# Antibody Fv variants against a Bacteroides pyrophosphokinase

Target, Bacteroides 2-amino-4-hydroxy-6-hydroxymethyldihydropteridine pyrophosphokinase: MQNNAKEYNTFPKPLSKMKTCIICIGSNHNPSSNITKAVETLSTLFPDILWGETVVTPAEGVSVPVPDYHNRAAVFTTSMGISELKHRFKEIEKACGRGSDSKSTGIVPLDIDLLQYDGEILKPRDMQMGYVRKALEDIILPNQ

Starting heavy and light chains: VH: DVQLQESGPGLVKPSQSLSLTCTVTGYSIKRGAQSNWIRQFPGNELEWMGYINNEGITFYNPSLKSRISITRDTSKNQFFLQLNPVTTEDTATYYCARTSFGENSFAYWGQGTLVTVSA VL: DIKMTQSPSLMSASPGEKVTMTCSASSSVDDVYWYQQKPRSSPKPWIYLTSNLASGVPARFSGSGSGTSYSLTISSMEAEDAATYYCQQSNLATTTFGAGTKLEIK

This is the structural model for those sequences.
């Protein structure tokens, strides 16, 4: 009965009001600088955050050639609701220089996606990506 | 089995640097555990000093942040404490300890090493 | 920083007595953790997430509380329970410990 999607759904829920969250972040513009800044900001905001390794993937869904994406997945807990989380993520994206013209240029300094919140899978396709699966497999659970 | 073991000099002079090593077996520190330093003073008070996460990012007790550095060597599966400069008030038993995701307790502790700061 | 205050600092109990010790936080926390420490030994995890017993902890122990007020209870004291007990919080910013309650057998 080993299925990576089922294993991700069985992450222990804390007995407190904390919600377990899974995110991915990506950048195709100055990724060394922007990913590092995002990792530091998110690690300050969510001190228990655990990061997967960097994976480079081709850009998809853009009309012009753009650089590859550098991606990372992470898991953390928070008492924030989905709306507050997404607001904080947009603030971090803007601080890295994300503007309203990213669709036309295809240049994304930072993108932060919420994949799972409190056991609810919001982005099932992204949850199956190799780098996300590896990051989750590498996390040490409380009883290990 | 999970094991953490502290090592380093037991005697340090005031104004010098305290350096300790935690050697970890039974899991990789690159995997999702926070690697902590905690000390216990002669009066038995416990103080959390800080940790290094699986990405290598550090978080320090604000009372120590000008003097503390936590680093790691993932190829040796070790993490390190440096406290510089020290005074006699830094005399304590130093523990390394592991926390895990979602549980903010220290599930595994080393046996501790006494460091005396004395002229 | 959230200050953790344990009370009493020292207490005694005869075998079979019910023991209750408290841990108060200076502002609300989500959960508290408890450790047992005997002389010349490192602290041992005892109770996690306020009320869950760590592996190997006898069923006579229990933990409870919410907000700023937490407690550890032993339903019937045994000689092996003589130890110092520490409470701890890690409410996302920094970790702080209480000063401990030393429990002695009469």

The site centred on target Pro47 to Trp51 and the strand bearing Val75 to Thr77. Heavy CDR-H3 lay across both, while heavy Lys30 and Glu55 formed salt bridges with target Glu53 and Arg72. Binder residues are labelled heavy or light, and all others are the target's. Numbering is sequential along each chain. All structures and binding effects, however plausible, were computed rather than measured.

## Heavy Q34T and F101L

Heavy Gln34 hydrogen-bonded to the Pro47 backbone, and heavy Phe101 rested against Thr20, Asp48, Leu50 and Val75 to Thr77. The binding prediction for Q34T with F101L was a large loss. No reliable pose emerged. The smaller side chains may have lost the hydrogen bond, the ring's broad contact, or both.

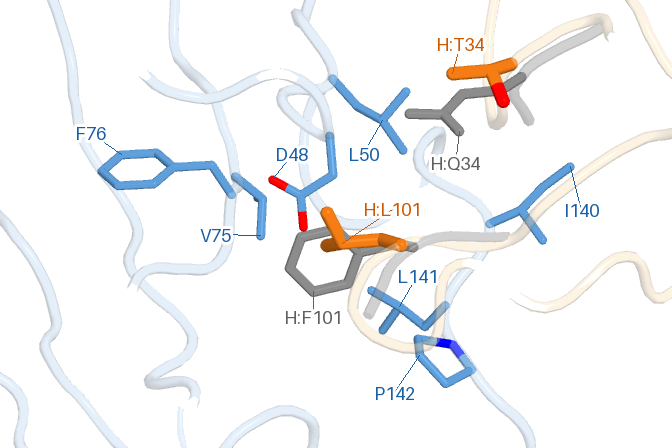
Heavy F101L and Q34T near target Asp48, Leu50 and Phe76, with old side chains gray, new ones orange and target residues blue. Only one of the repeated predictions is pictured each time, with dashes for its possible hydrogen bonds; some don't hold up in repeat predictions, and the text doesn't count them.

## Heavy T99L and light D30E

Heavy Thr99 had no stable contact, and light Asp30 lay against Lys17. With T99L and D30E introduced, predicted affinity rose, and both were kept. Heavy Leu99 reached Asp48 and light Glu30 hydrogen-bonded to Ser79, so extra reach probably helped. Heavy Asn53 also gained a hydrogen bond to Ser43, and heavy Phe101 met Leu141.

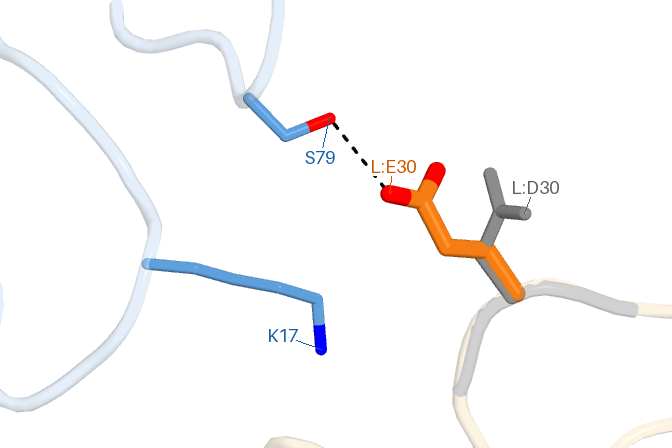
Light D30E near target Lys17 and Ser79, with the old binder superimposed on the new pose.

## Heavy N53H, R98Y and L99N

Heavy Asn53 bonded to Ser43, heavy Arg98 touched Pro142, and heavy Leu99 touched Asp48. Once N53H, R98Y and L99N were made, the modelled interaction was severely undermined. The variant could not be placed reliably, leaving the responsible change unknown.

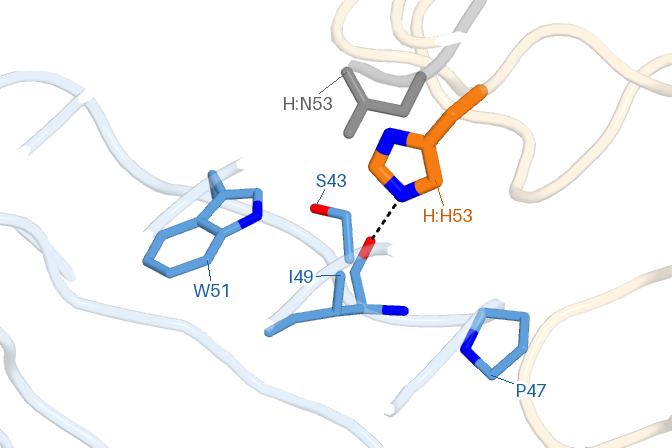
Heavy N53H near target Ser43, Pro47 and Trp51.

## Heavy A33P and light D31Y

Heavy Ala33 grazed Leu50, and light Asp31 formed a salt bridge with Lys17. The A33P and D31Y variant was expected to bind more strongly, and became the best design so far. Heavy Pro33 still only grazed Leu50, while light Tyr31 settled against Met18. Aromatic contact with methionine may have outweighed the salt bridge, or proline may have stiffened CDR-H1.

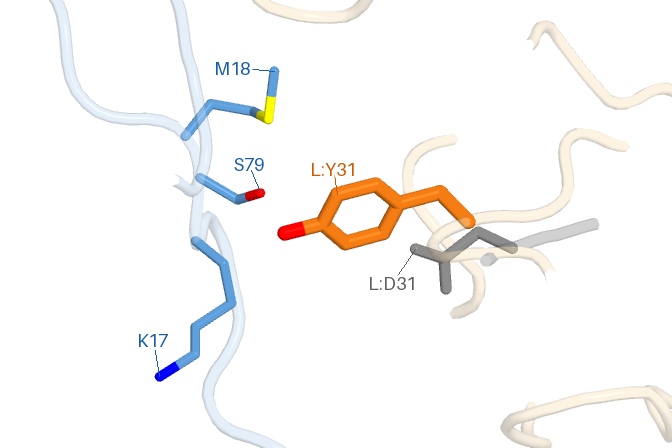
Light D31Y near target Lys17, Met18 and Ser79.

## Heavy N54L and light L92S

Heavy Asn54 touched Leu50 and hydrogen-bonded to the Trp51 backbone, while light Leu92 brushed Thr44 and Leu45. Computed binding for N54L with L92S was much weaker. Heavy Leu54 touched Leu50 and Trp51, but its side chain cannot hydrogen-bond, a plausible cost. Light Ser92 made only glancing contacts, and heavy Phe59 lost Ser43.

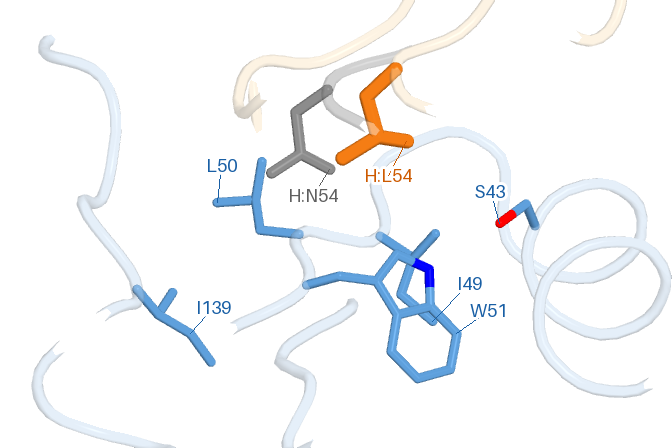
Heavy N54L near target Leu50 and Trp51.

## Heavy R31K and G32P

Heavy Arg31 lay against Asp138 and Ile140, and heavy Gly32 skimmed Leu50 and Ile140. The predicted interaction suffered greatly with R31K and G32P. No dependable pose was found. Proline may have distorted the loop, especially beside heavy Pro33, or lysine may have replaced arginine poorly.

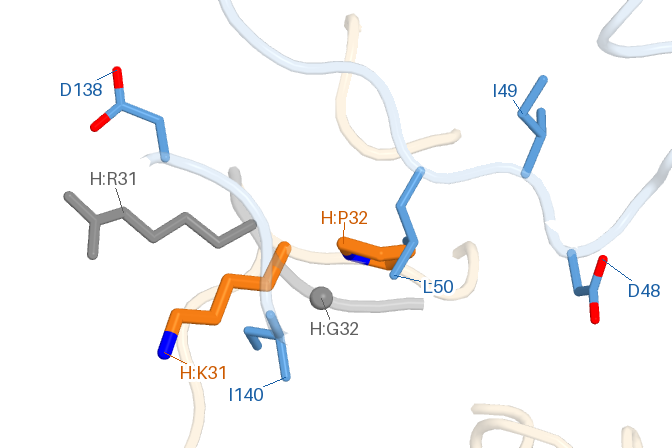
Heavy R31K and G32P near target Leu50, Asp138 and Ile140, with the variant superimposed on the earlier pose.

## Heavy N54L and light S51A

Heavy Asn54 bonded to the Trp51 backbone, whereas light Ser51 had no stable contact. For N54L with S51A, the prediction was a large loss. Heavy Leu54 again offered only nonpolar contact, heavy Arg31 lost Asp138, and heavy Phe59 lost Ser43. Since light Ala51 stayed off the target, the missing hydrogen bond was the likelier cause.

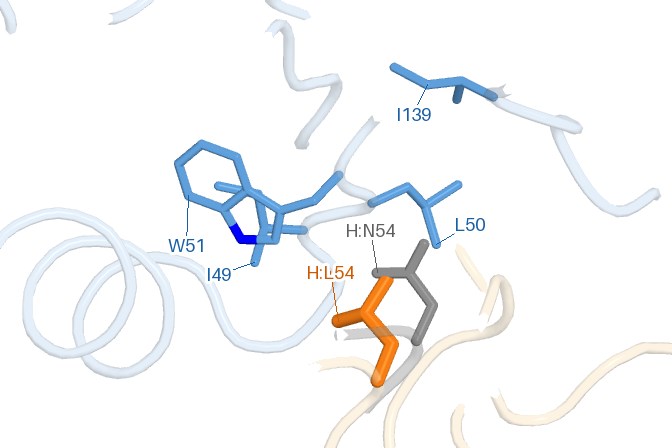
Heavy N54L near target Ile49, Leu50 and Trp51.

## Heavy E55H and N104F

Heavy Glu55 touched Trp51 and paired with Arg72, while heavy Asn104 skimmed Met18, Asp48 and Thr77. With E55H and N104F, modelled affinity fell. Heavy His55 hydrogen-bonded to Arg72 without a salt bridge, and heavy Phe104 covered Met18, Pro47, Asp48 and Thr77. Losing the charge pair, or placing a nonpolar ring against Asp48, may have outweighed the added contact.

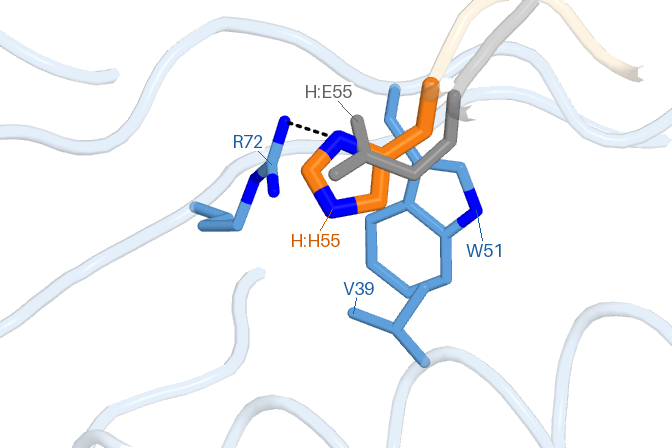
Heavy E55H near target Val39, Trp51 and Arg72.

## Heavy I57V and N104R, light S90I

Heavy Ile57 touched Val39 and Glu40, heavy Asn104 skimmed Met18, Asp48 and Thr77, and light Ser90 had no stable contact. Once I57V, N104R and S90I were made, the predicted interaction was strengthened, and all were carried forward.

Heavy Arg104 lay along Met18 and Pro47, formed a salt bridge with Asp48, and hydrogen-bonded to the backbone and side chain of Thr77. Its long stem and charged tip seemed suited to this mixed surface. Light Ile90 added contact with Pro47 and light Leu92 with Thr44, while heavy Val57 and Leu99 loosened their contacts. No change was tested alone.

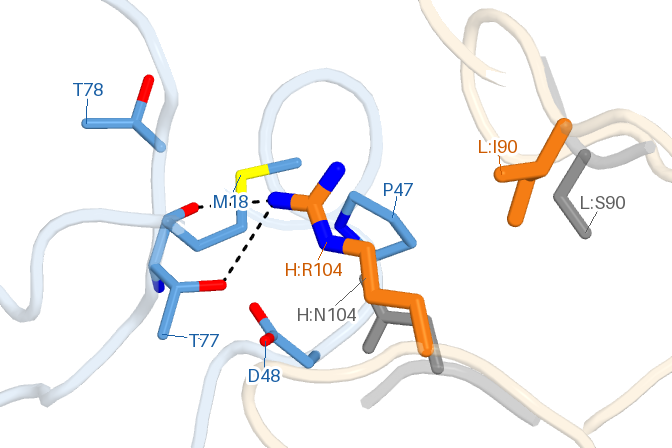
Heavy N104R and light S90I near target Met18, Pro47, Asp48 and Thr77.

## Heavy S35W and A107D

Neither heavy Ser35 nor heavy Ala107 contacted the target consistently. The S35W and A107D variant was expected to bind on par with the best design so far, and was not kept. Neither new residue engaged the target. Added contact of heavy Pro33 and Arg104 with Asp48 may have offset loss of the salt bridge between heavy Lys30 and Glu53.

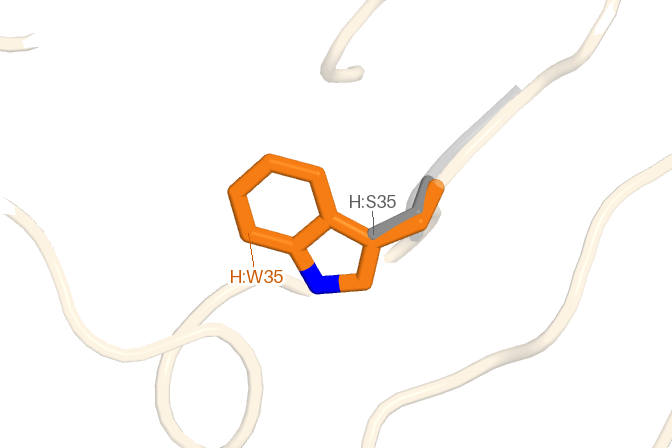
Heavy S35W, with no target residue close enough to be drawn.

## Heavy R98N and F101K

Heavy Arg98 now had no stable contact, while heavy Phe101 spanned Thr20, Asp48, Leu50, Val75 to Thr77 and Leu141. Computed binding for R98N with F101K was weaker. Heavy Asn98 remained unengaged, and heavy Lys101 reached only Asp48, Leu50 and Pro142. A flexible, charged side chain probably filled this largely nonpolar patch poorly.

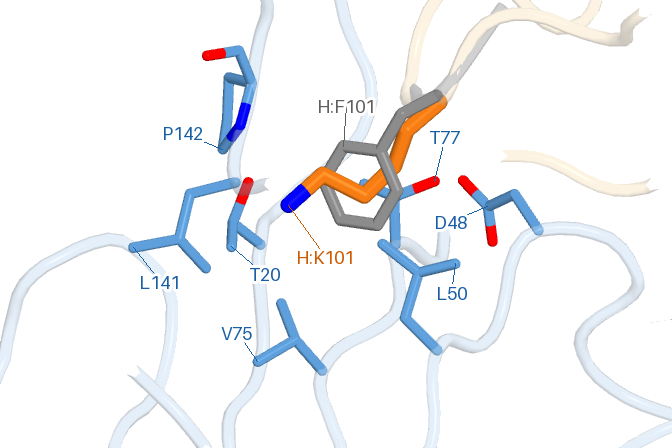
Heavy F101K near target Asp48, Leu50, Val75 and Pro142.

## Heavy L99Q and F101Y

Heavy Leu99 brushed Pro47 and Asp48, and heavy Phe101 occupied its broad patch. With L99Q and F101Y, the modelled interaction suffered. Heavy Tyr101 kept most ring contacts and hydrogen-bonded to the Phe76 backbone but lost Thr20, while heavy Gln99 disengaged. Burying a hydroxyl or removing the leucine may have cost more than the new bond returned.

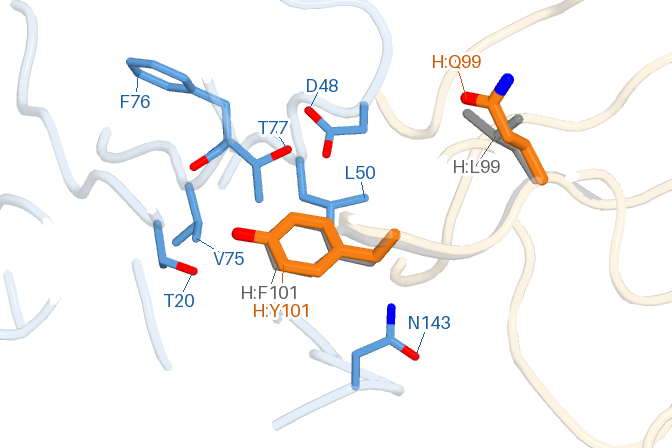
Heavy F101Y and L99Q near target Thr20, Asp48 and Phe76.

## Heavy G32W, N54L and R104T

Heavy Gly32 grazed Leu50, heavy Asn54 bonded to the Trp51 backbone, and heavy Arg104 engaged Met18, Pro47, Asp48 and Thr77. The prediction for G32W, N54L and R104T was a large loss. The pose shifted: heavy Trp32 made only slight contacts, heavy Leu54 met Val39, Trp51 and Arg72, and heavy Thr104 merely hydrogen-bonded to Asp48. Lost polar anchors and added bulk could both have contributed.

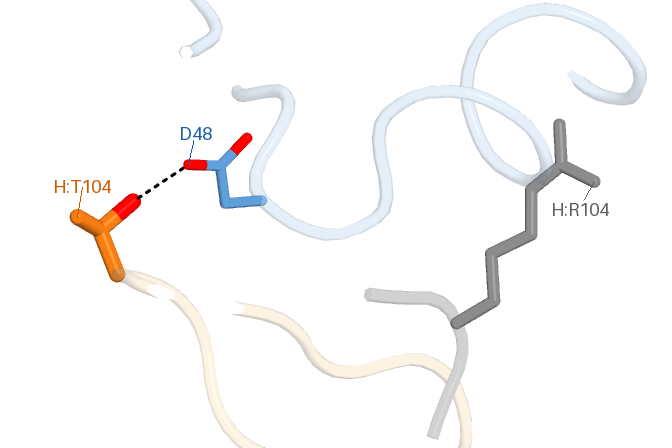
Heavy R104T near target Asp48, with the old binder superimposed on the new pose.

## Heavy N53S, light Y31H and T50N

Heavy Asn53 bonded to Ser43, light Tyr31 touched Met18 and Ser79, and light Thr50 had no stable contact. With N53S, Y31H and T50N introduced, predicted affinity fell. Heavy Ser53 lost Ser43, light His31 kept only Met18, and light Asn50 remained unengaged. The shorter side chains probably lacked the necessary reach.

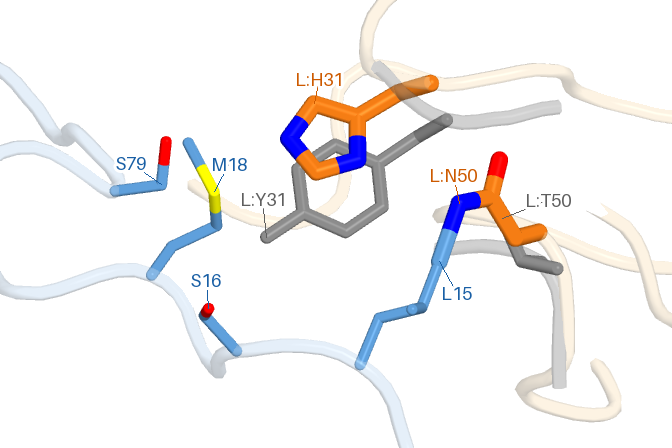
Light Y31H and T50N near target Leu15, Met18 and Ser79.

## The final design and the target's preferences

The best design overall carried heavy A33P, I57V, T99L and N104R with light D30E, D31Y and S90I. It was predicted to bind far better than the starting design, with a confidently modelled interface.

Final sequences: VH: DVQLQESGPGLVKPSQSLSLTCTVTGYSIKRGPQSNWIRQFPGNELEWMGYINNEGVTFYNPSLKSRISITRDTSKNQFFLQLNPVTTEDTATYYCARLSFGERSFAYWGQGTLVTVSA VL: DIKMTQSPSLMSASPGEKVTMTCSASSSVEYVYWYQQKPRSSPKPWIYLTSNLASGVPARFSGSGSGTSYSLTISSMEAEDAATYYCQQINLATTTFGAGTKLEIK

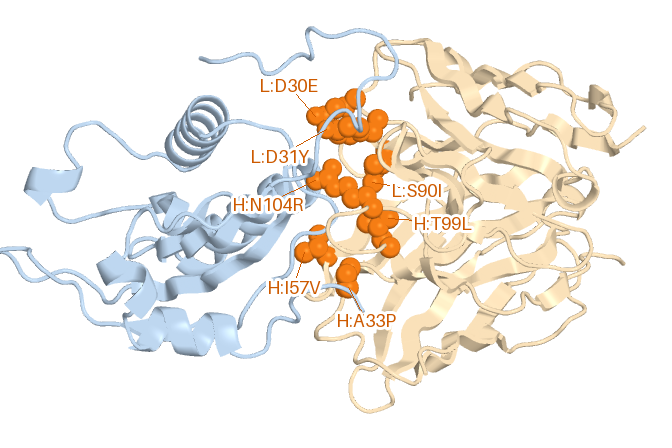
The final complex, with the target pale blue, the binder pale orange and side chains differing from the start as orange spheres.

Because changes came in groups, individual preferences remained inferences. The predictions favored phenylalanine at heavy 101 across Leu50 and Val75 to Thr77, arginine at heavy 104 against Asp48 and Thr77, and asparagine at heavy 54 for the Trp51 backbone. Around these, they favored hydrogen bonds from heavy Gln34, heavy Asn53 and light Glu30, an acid at heavy 55 opposite Arg72, and light Tyr31 and Ile90 covering Met18 and Pro47.

The predictions argued against smaller or more polar residues at heavy 101, polar replacements for heavy Leu99, and bulk or rigidity at heavy Gly32. Above all, they disfavored trading polar anchors for nonpolar contact, as with leucine at heavy 54.